Side-chain swaps in a minibinder for a Curtobacterium acetyltransferase

A phenylalanine on a loop is the only aromatic residue at this site on the target, a GCN5 family acetyltransferase from an unclassified Curtobacterium. The site also takes in strands bearing isoleucines and a valine, and loops that contribute a proline and some charged side chains. All structures and outcomes here are computed by structure prediction, so effects on binding are presumably sensible estimates, and none has been measured.

Target sequence: MISAEPFDAPDAQRLRAAQRIEIDSTYGRDTEPGEKPTAESITAFFLARDAAGTPLGCGGLREIEDGIVEIKRMYVRSEARGIGVATAILRQLEESARELGSPAVVLETGTEQRRAIAFYEREGFTRIANFGPYRGAPLSVCYSKIL

Starting binder, 92 residues: EEEEEEESEENLTPEEREERYLRIVKEVEEVKSFEQLFALVLFEGEENGVPASKLKSFLQELKDYKEEKEGDPLEELKEMAREFFYRVLLDN

In silico complex, binder last:
Amino acid sequence: MISAEPFDAPDAQRLRAAQRIEIDSTYGRDTEPGEKPTAESITAFFLARDAAGTPLGCGGLREIEDGIVEIKRMYVRSEARGIGVATAILRQLEESARELGSPAVVLETGTEQRRAIAFYEREGFTRIANFGPYRGAPLSVCYSKIL
Amino acid sequence: EEEEEEESEENLTPEEREERYLRIVKEVEEVKSFEQLFALVLFEGEENGVPASKLKSFLQELKDYKEEKEGDPLEELKEMAREFFYRVLLDN
Repeated sequence: MISAEPFDAPDAQRLRAAQRIEIDSTYGRDTEPGEKPTAESITAFFLARDAAGTPLGCGGLREIEDGIVEIKRMYVRSEARGIGVATAILRQLEESARELGSPAVVLETGTEQRRAIAFYEREGFTRIANFGPYRGAPLSVCYSKIL
Repeated sequence: EEEEEEESEENLTPEEREERYLRIVKEVEEVKSFEQLFALVLFEGEENGVPASKLKSFLQELKDYKEEKEGDPLEELKEMAREFFYRVLLDN
């Protein structure tokens, strides 16, 4: 079950906090380049929930320039992996990007985020040159999918 | 209080525009796939102030060309991108 929910809703905050903990444990500190997304900068945000309403994962879109949308805060809890939750969230993000008229969806992830990289490549994303604040960021790789 | 007036467009000299064009041409030459070309055009078009509707129209033109051609039309697509940025930066 995928639904639009506020970026700062309690379950959204808990998922984003869990993501930060996992990322920080990999790099030892917050290494995210550029401005962090806020409720005001997020154009769309979605939660995945099971039948009991338990939050399983999230993902959002931020408009970075003239209709270019970037995926931010894509995360699925470890116990909910391998059952299609990330794919379902991604499909919703892509549909929202199409409704906004974006010609592509872009993203950045960490060089050590091997699960995320494998997921995006499997889902048809292609490595591109780092863009915006990620230019010259040694821990960042960037991807795009033409819509 | 009145907002500080900012210049609404860049004041590039002809030499600066030519330098930008040549840099983009070099980047286009190094592209290895349609997907990389598409992303290059998207970000460079936006950075150089191409109106969103014109940029989206050109990106769709690239997609249509690729879909209509058999084989690998990457070199033709690169030529289309070079011509597009020639018009954007240097005028026809």

The binder faces the target with its second and third helices. Helix 2 runs past the target's I68, V106, I128 and F131, the phenylalanine just mentioned, while helix 3 lies near the target's P103 and I146. Each mutant carries one swap in the binder and is compared with the best design so far.

We begin with G49K, in a binder loop where the glycine has no lasting contact with the target. The swap is predicted to be harmful, and the mutant cannot be placed on the target with confidence. No lost contact explains this. Glycine can adopt backbone angles that other residues find costly, so the loop may need it in order to turn.

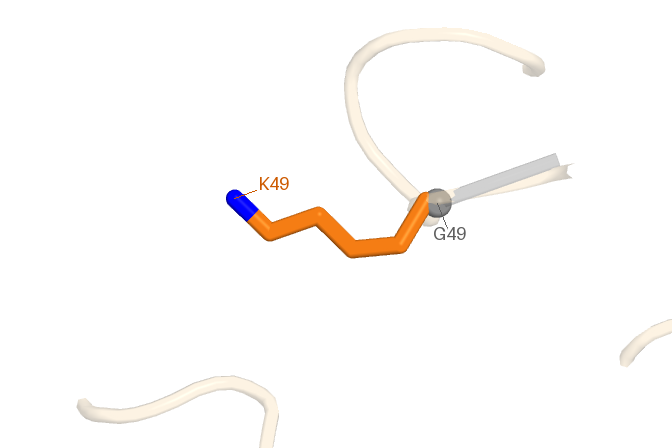
G49K, with the old side chain in gray and the new one in orange; target residues are blue in these close-ups, but none is near enough to appear here. Throughout, dashed lines are the polar contacts of just the one model drawn; the text follows the consensus of the predictions, so the two can differ.

L59Y changes a helix 3 leucine that rests against the target's P103. The modelled interaction gets much weaker, and no reliable arrangement of the two proteins emerges. Leucine offers a compact nonpolar surface to the proline ring, whereas the longer, stiffer tyrosine probably does not fit the same space. Leucine stays.

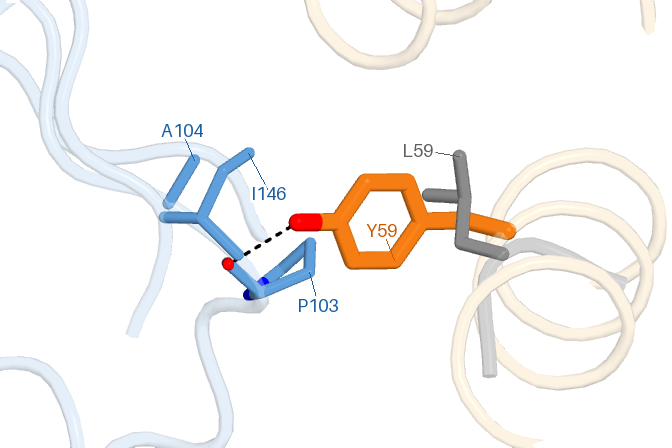
L59Y beside the target's P103, A104 and I146.

In helix 2, L42M replaces a leucine that touches the target's I68. This swap is predicted to be helpful. The methionine keeps I68 and also reaches the target's P103 and A104. Its unbranched, flexible chain is still hydrophobic, and the extra reach likely lets it cover more of this nonpolar patch. The mutant becomes the best design so far.

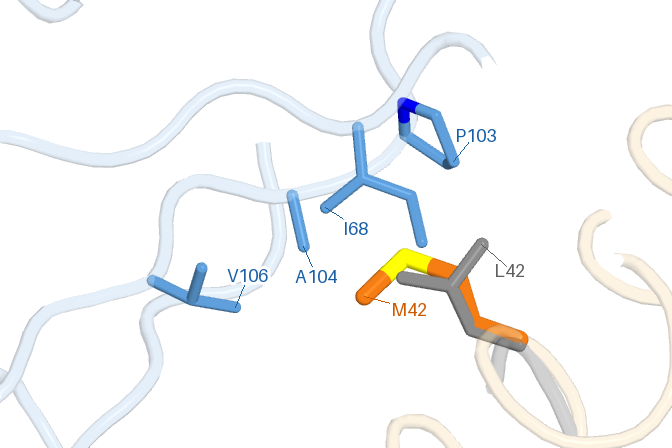
L42M among the target's I68, P103, A104 and V106.

G71E puts an acid in place of another loop glycine with no persistent target contact. It is predicted to be harmless, with essentially no change, and the glutamate finds no partner on the target either. Comparison with position 49 suggests that loop glycines differ in how readily they can be replaced. The swap is not carried forward.

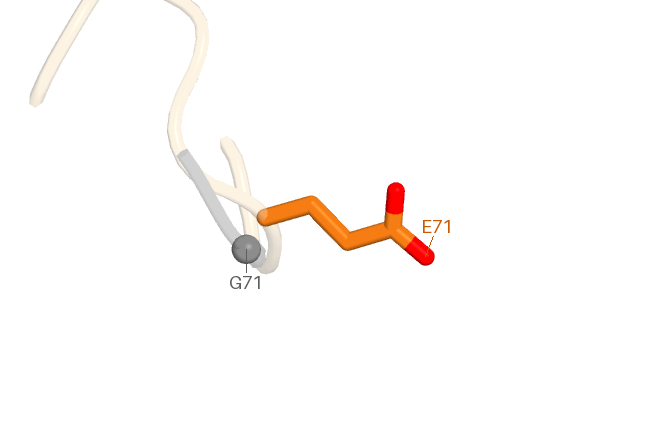
G71E, with no target residue close enough to draw.

A39W exchanges a small helix 2 alanine, which lies against the target's I128, for the largest side chain. The swap is predicted to be severely damaging, and the position of the binder becomes uncertain. When a lone methyl group already reaches the target, the two backbones are close. An indole ring presumably has no room between them, however hydrophobic it is, so alanine remains.

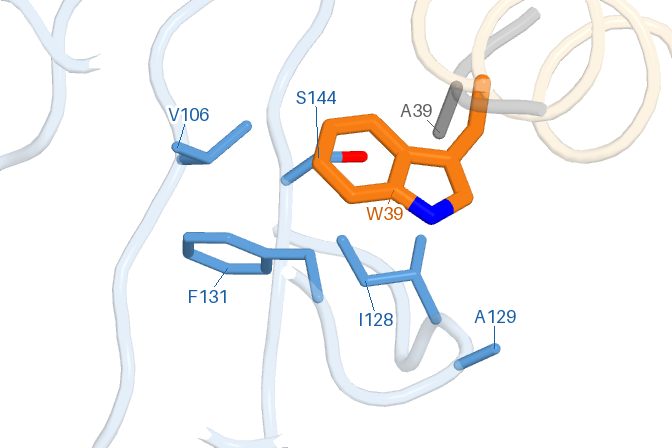
A39W with the target's V106, I128, A129, F131 and S144.

F43K alters a helix 2 phenylalanine that nestles among the target's I64, I68, V106 and F131. With lysine, the modelled interaction gets far weaker, and there is no trustworthy complex from which to read new contacts. The likely cost is that of burying a charge: lysine would give up water, and these nonpolar neighbours offer no hydrogen bonds in return. The swap is dropped.

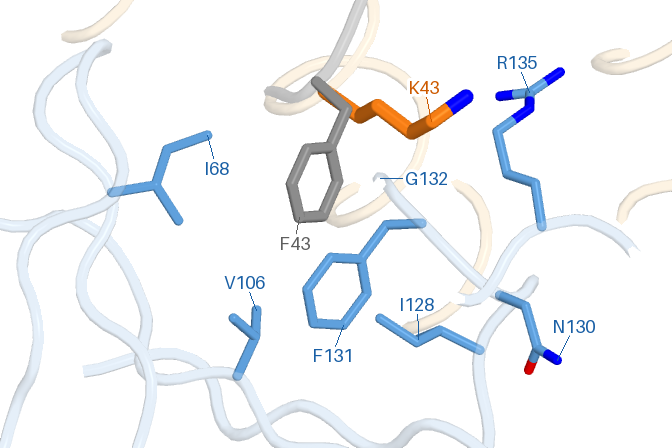
F43K laid onto the earlier design's pose, near target residues including I68, V106, I128 and F131.

The helix 3 lysine changed in K63Y touches the target's I146 and forms a hydrogen bond with the backbone of L147. Tyrosine is predicted to be harmful here. It still meets I146, but the bond to L147 disappears, and a new one elsewhere, from the binder's E46 to the backbone of the target's D66, is not enough to compensate. A flexible, amine-tipped chain may suit this edge of the site better than a rigid ring. We keep lysine.

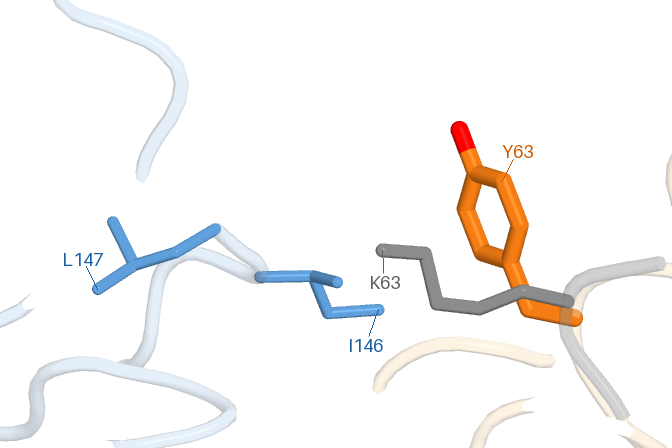
K63Y next to the target's I146 and L147.

E46A shortens a helix 2 glutamate that lies against the target's I68 and, in the starting design, sat close to the target's E65. The swap is predicted to be advantageous. Alanine now touches E65 instead of I68. Removing a negative charge beside the acidic E65 and D66 plausibly relieves repulsion, and alanine also favors a helix. With L42M/E46A, this is the new best design so far.

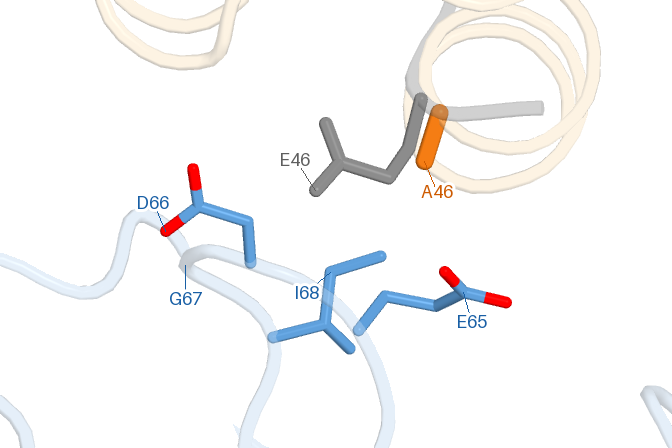
E46A alongside the target's E65, D66, G67 and I68.

M42R returns to position 42, where the methionine in the current model contacts the target's I68 and A104. Arginine is predicted to be very damaging, leaving the docking of the binder in doubt. It is long and flexible too, but ends in a charged group that needs water or polar partners. Taken together, leucine, methionine and arginine suggest that reach helps here only while the side chain stays nonpolar. Methionine is retained.

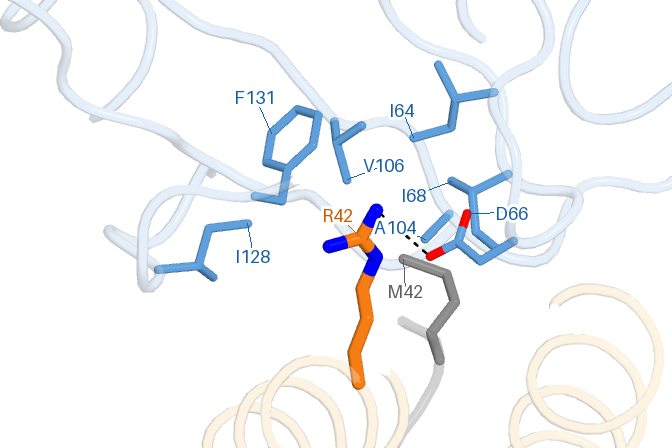
M42R with surrounding target residues, including I64, D66, I68, A104 and V106.

F43W enlarges the ring that sits among the target's I64, I68, V106 and F131. The modelled interaction gets weaker. Tryptophan keeps I64, I68 and F131 and adds E65 and G132, but it loses V106. The bigger ring probably sits less well in the hollow and spreads toward its rim. Touching additional residues does not guarantee a better fit, and the swap is set aside.

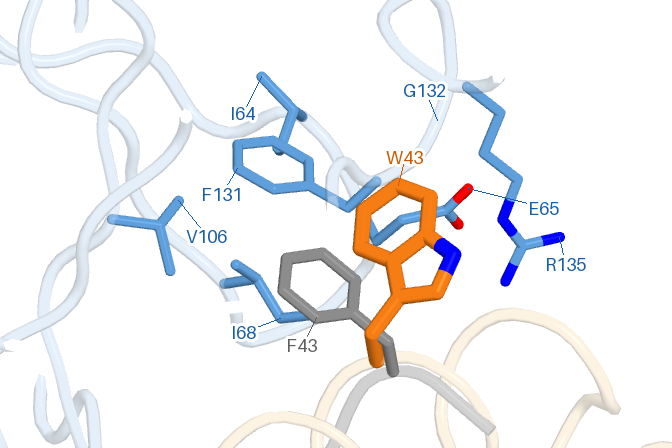
F43W near the target's I64, E65, I68, V106, F131, G132 and R135.

F43L puts a smaller, aliphatic side chain in place of that same phenylalanine, with its contacts to I64, I68, V106 and F131. Now the modelled interaction gets stronger. Of those target residues, leucine keeps only V106 and F131. Elsewhere, the binder's Q36 gains a hydrogen bond to the backbone of the target's R127, the binder's K63 leaves I146, and the binder's R23 comes near the like charge of the target's R135.

These scattered changes suggest that the binder settles a little differently, so the gain may not be purely local. A reading that fits lysine, tryptophan, phenylalanine and leucine is that position 43 prefers a nonpolar side chain of moderate size. The best design so far now carries L42M/F43L/E46A.

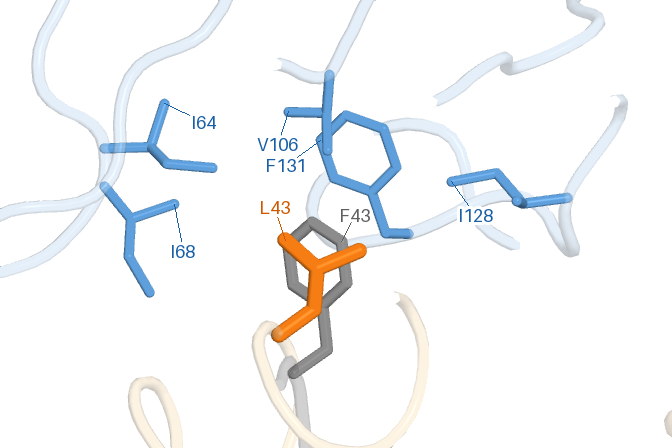
F43L among the target's I64, I68, V106, I128 and F131.

F34M replaces a phenylalanine near the start of helix 2 that leans on the target's I146. The swap is predicted to be damaging, and methionine holds no consistent contact with the target. A broad, rigid ring seems to bridge the gap to I146 where a slender chain does not, so what suits position 42 need not suit position 34. Phenylalanine stays.

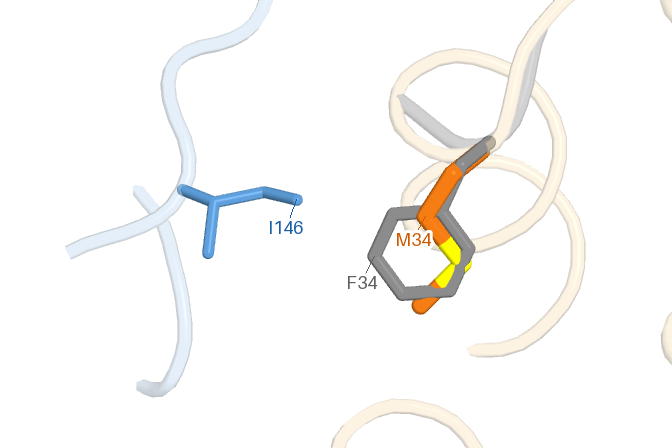
F34M and the target's I146.

E1N removes the negative side-chain charge from the binder's first residue, which makes no sustained contact with the target. The modelled interaction is about the same. Asparagine does not engage the target either, as we might expect at a chain end away from the interface, and the swap is not adopted.

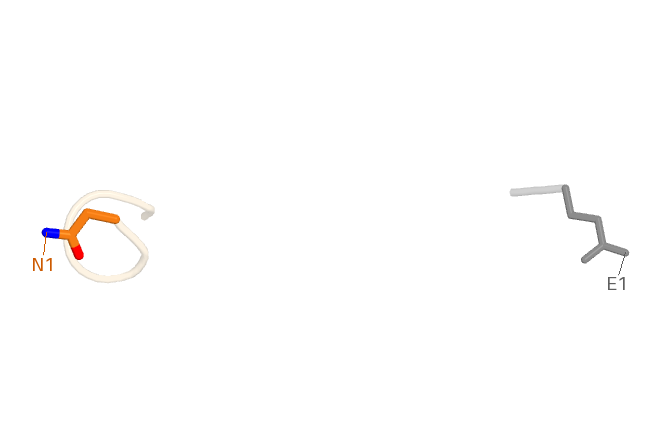
E1N, with the old binder laid onto the new pose and no target residue near enough to show.

A52S adds a hydroxyl to a helix 3 alanine that only grazes the target's D66. It is predicted to be tolerated, without a clear gain. Serine could in principle donate a hydrogen bond to aspartate, but here it merely brushes D66, as alanine did. The best design so far keeps alanine.

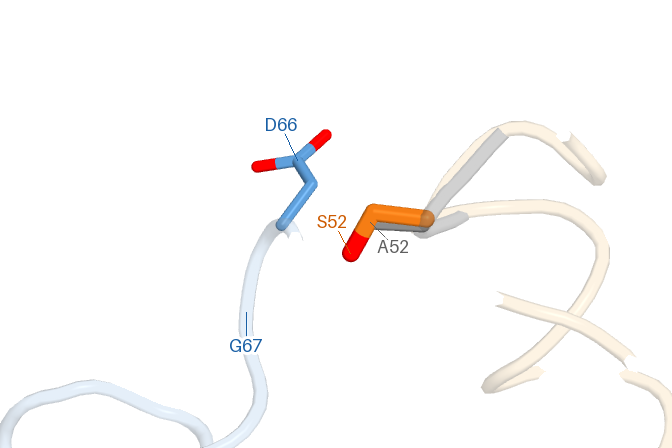
A52S near the target's D66 and G67.

One residue along, S53K lengthens a serine that has no regular partner on the target. This swap is predicted to be harmless, but no real improvement. The lysine also stays clear of the target and probably points into solvent, where a charge is easily accommodated. It is not taken up.

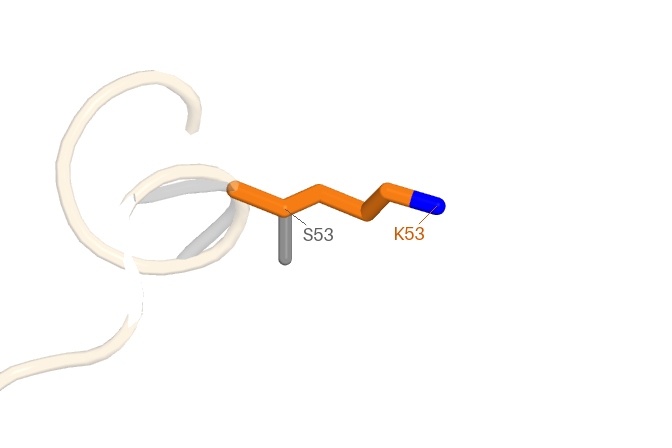
S53K, with no target residue within drawing distance.

P51S replaces a proline in the loop leading into helix 3, again a residue without a stable target contact. The modelled interaction hardly changes. Serine makes no lasting contact of its own, and although the binder's K56 no longer rests against the target's P103, that loss has little apparent cost. Proline is kept.

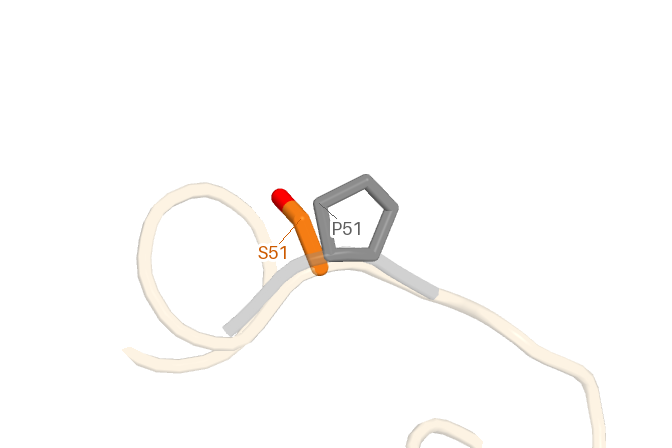
P51S, with no target residue close enough to be shown.

The best design overall is therefore L42M/F43L/E46A, with all its swaps in helix 2. Its predicted interaction is far stronger than that of the starting binder, and its interface is modelled with confidence.

Final sequence: EEEEEEESEENLTPEEREERYLRIVKEVEEVKSFEQLFALVMLEGAENGVPASKLKSFLQELKDYKEEKEGDPLEELKEMAREFFYRVLLDN

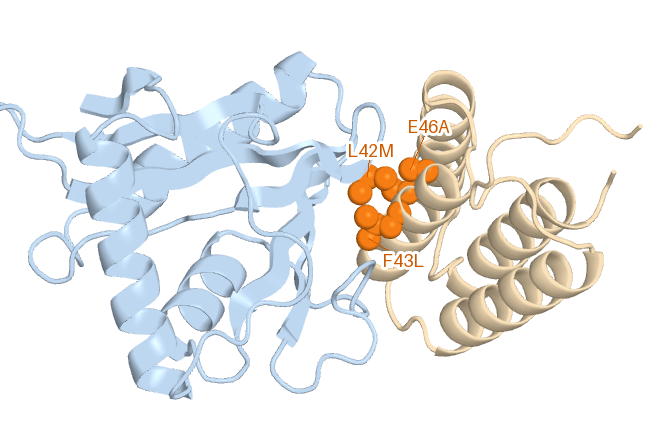
The whole final complex, with the target in pale blue, the binder in pale orange and the side chains that differ from the start as orange spheres.

For this target, the predictions favor a closely fitted nonpolar face on the binder's helix 2. Position 42 does best with a flexible hydrophobe, methionine, spanning the target's I68, P103 and A104. Position 43 does best with a compact one, leucine, against V106 and F131. Position 39 favors a small residue opposite I128, position 34 an aromatic ring against I146, and position 46 a small neutral residue beside E65. The binder's F38 also covers P103, A104 and I146, though no swap tests it.

On helix 3, the predictions favor leucine at 59 against the target's P103, and lysine over tyrosine at 63, although that lysine has no steady contact in the final model. Around the core, the binder's E44 and E47 form salt bridges with the target's R135, while its Q36 and K56 bond to the backbones of R127 and G101. The value of these polar contacts is not tested directly.

The predictions argue against positive charges at binder positions 42 and 43, bulky rings at 39, 43 and 59, an acid at 46, and trading the glycine at 49 for lysine. The swaps tried at 1, 51, 52, 53 and 71 make little computed difference.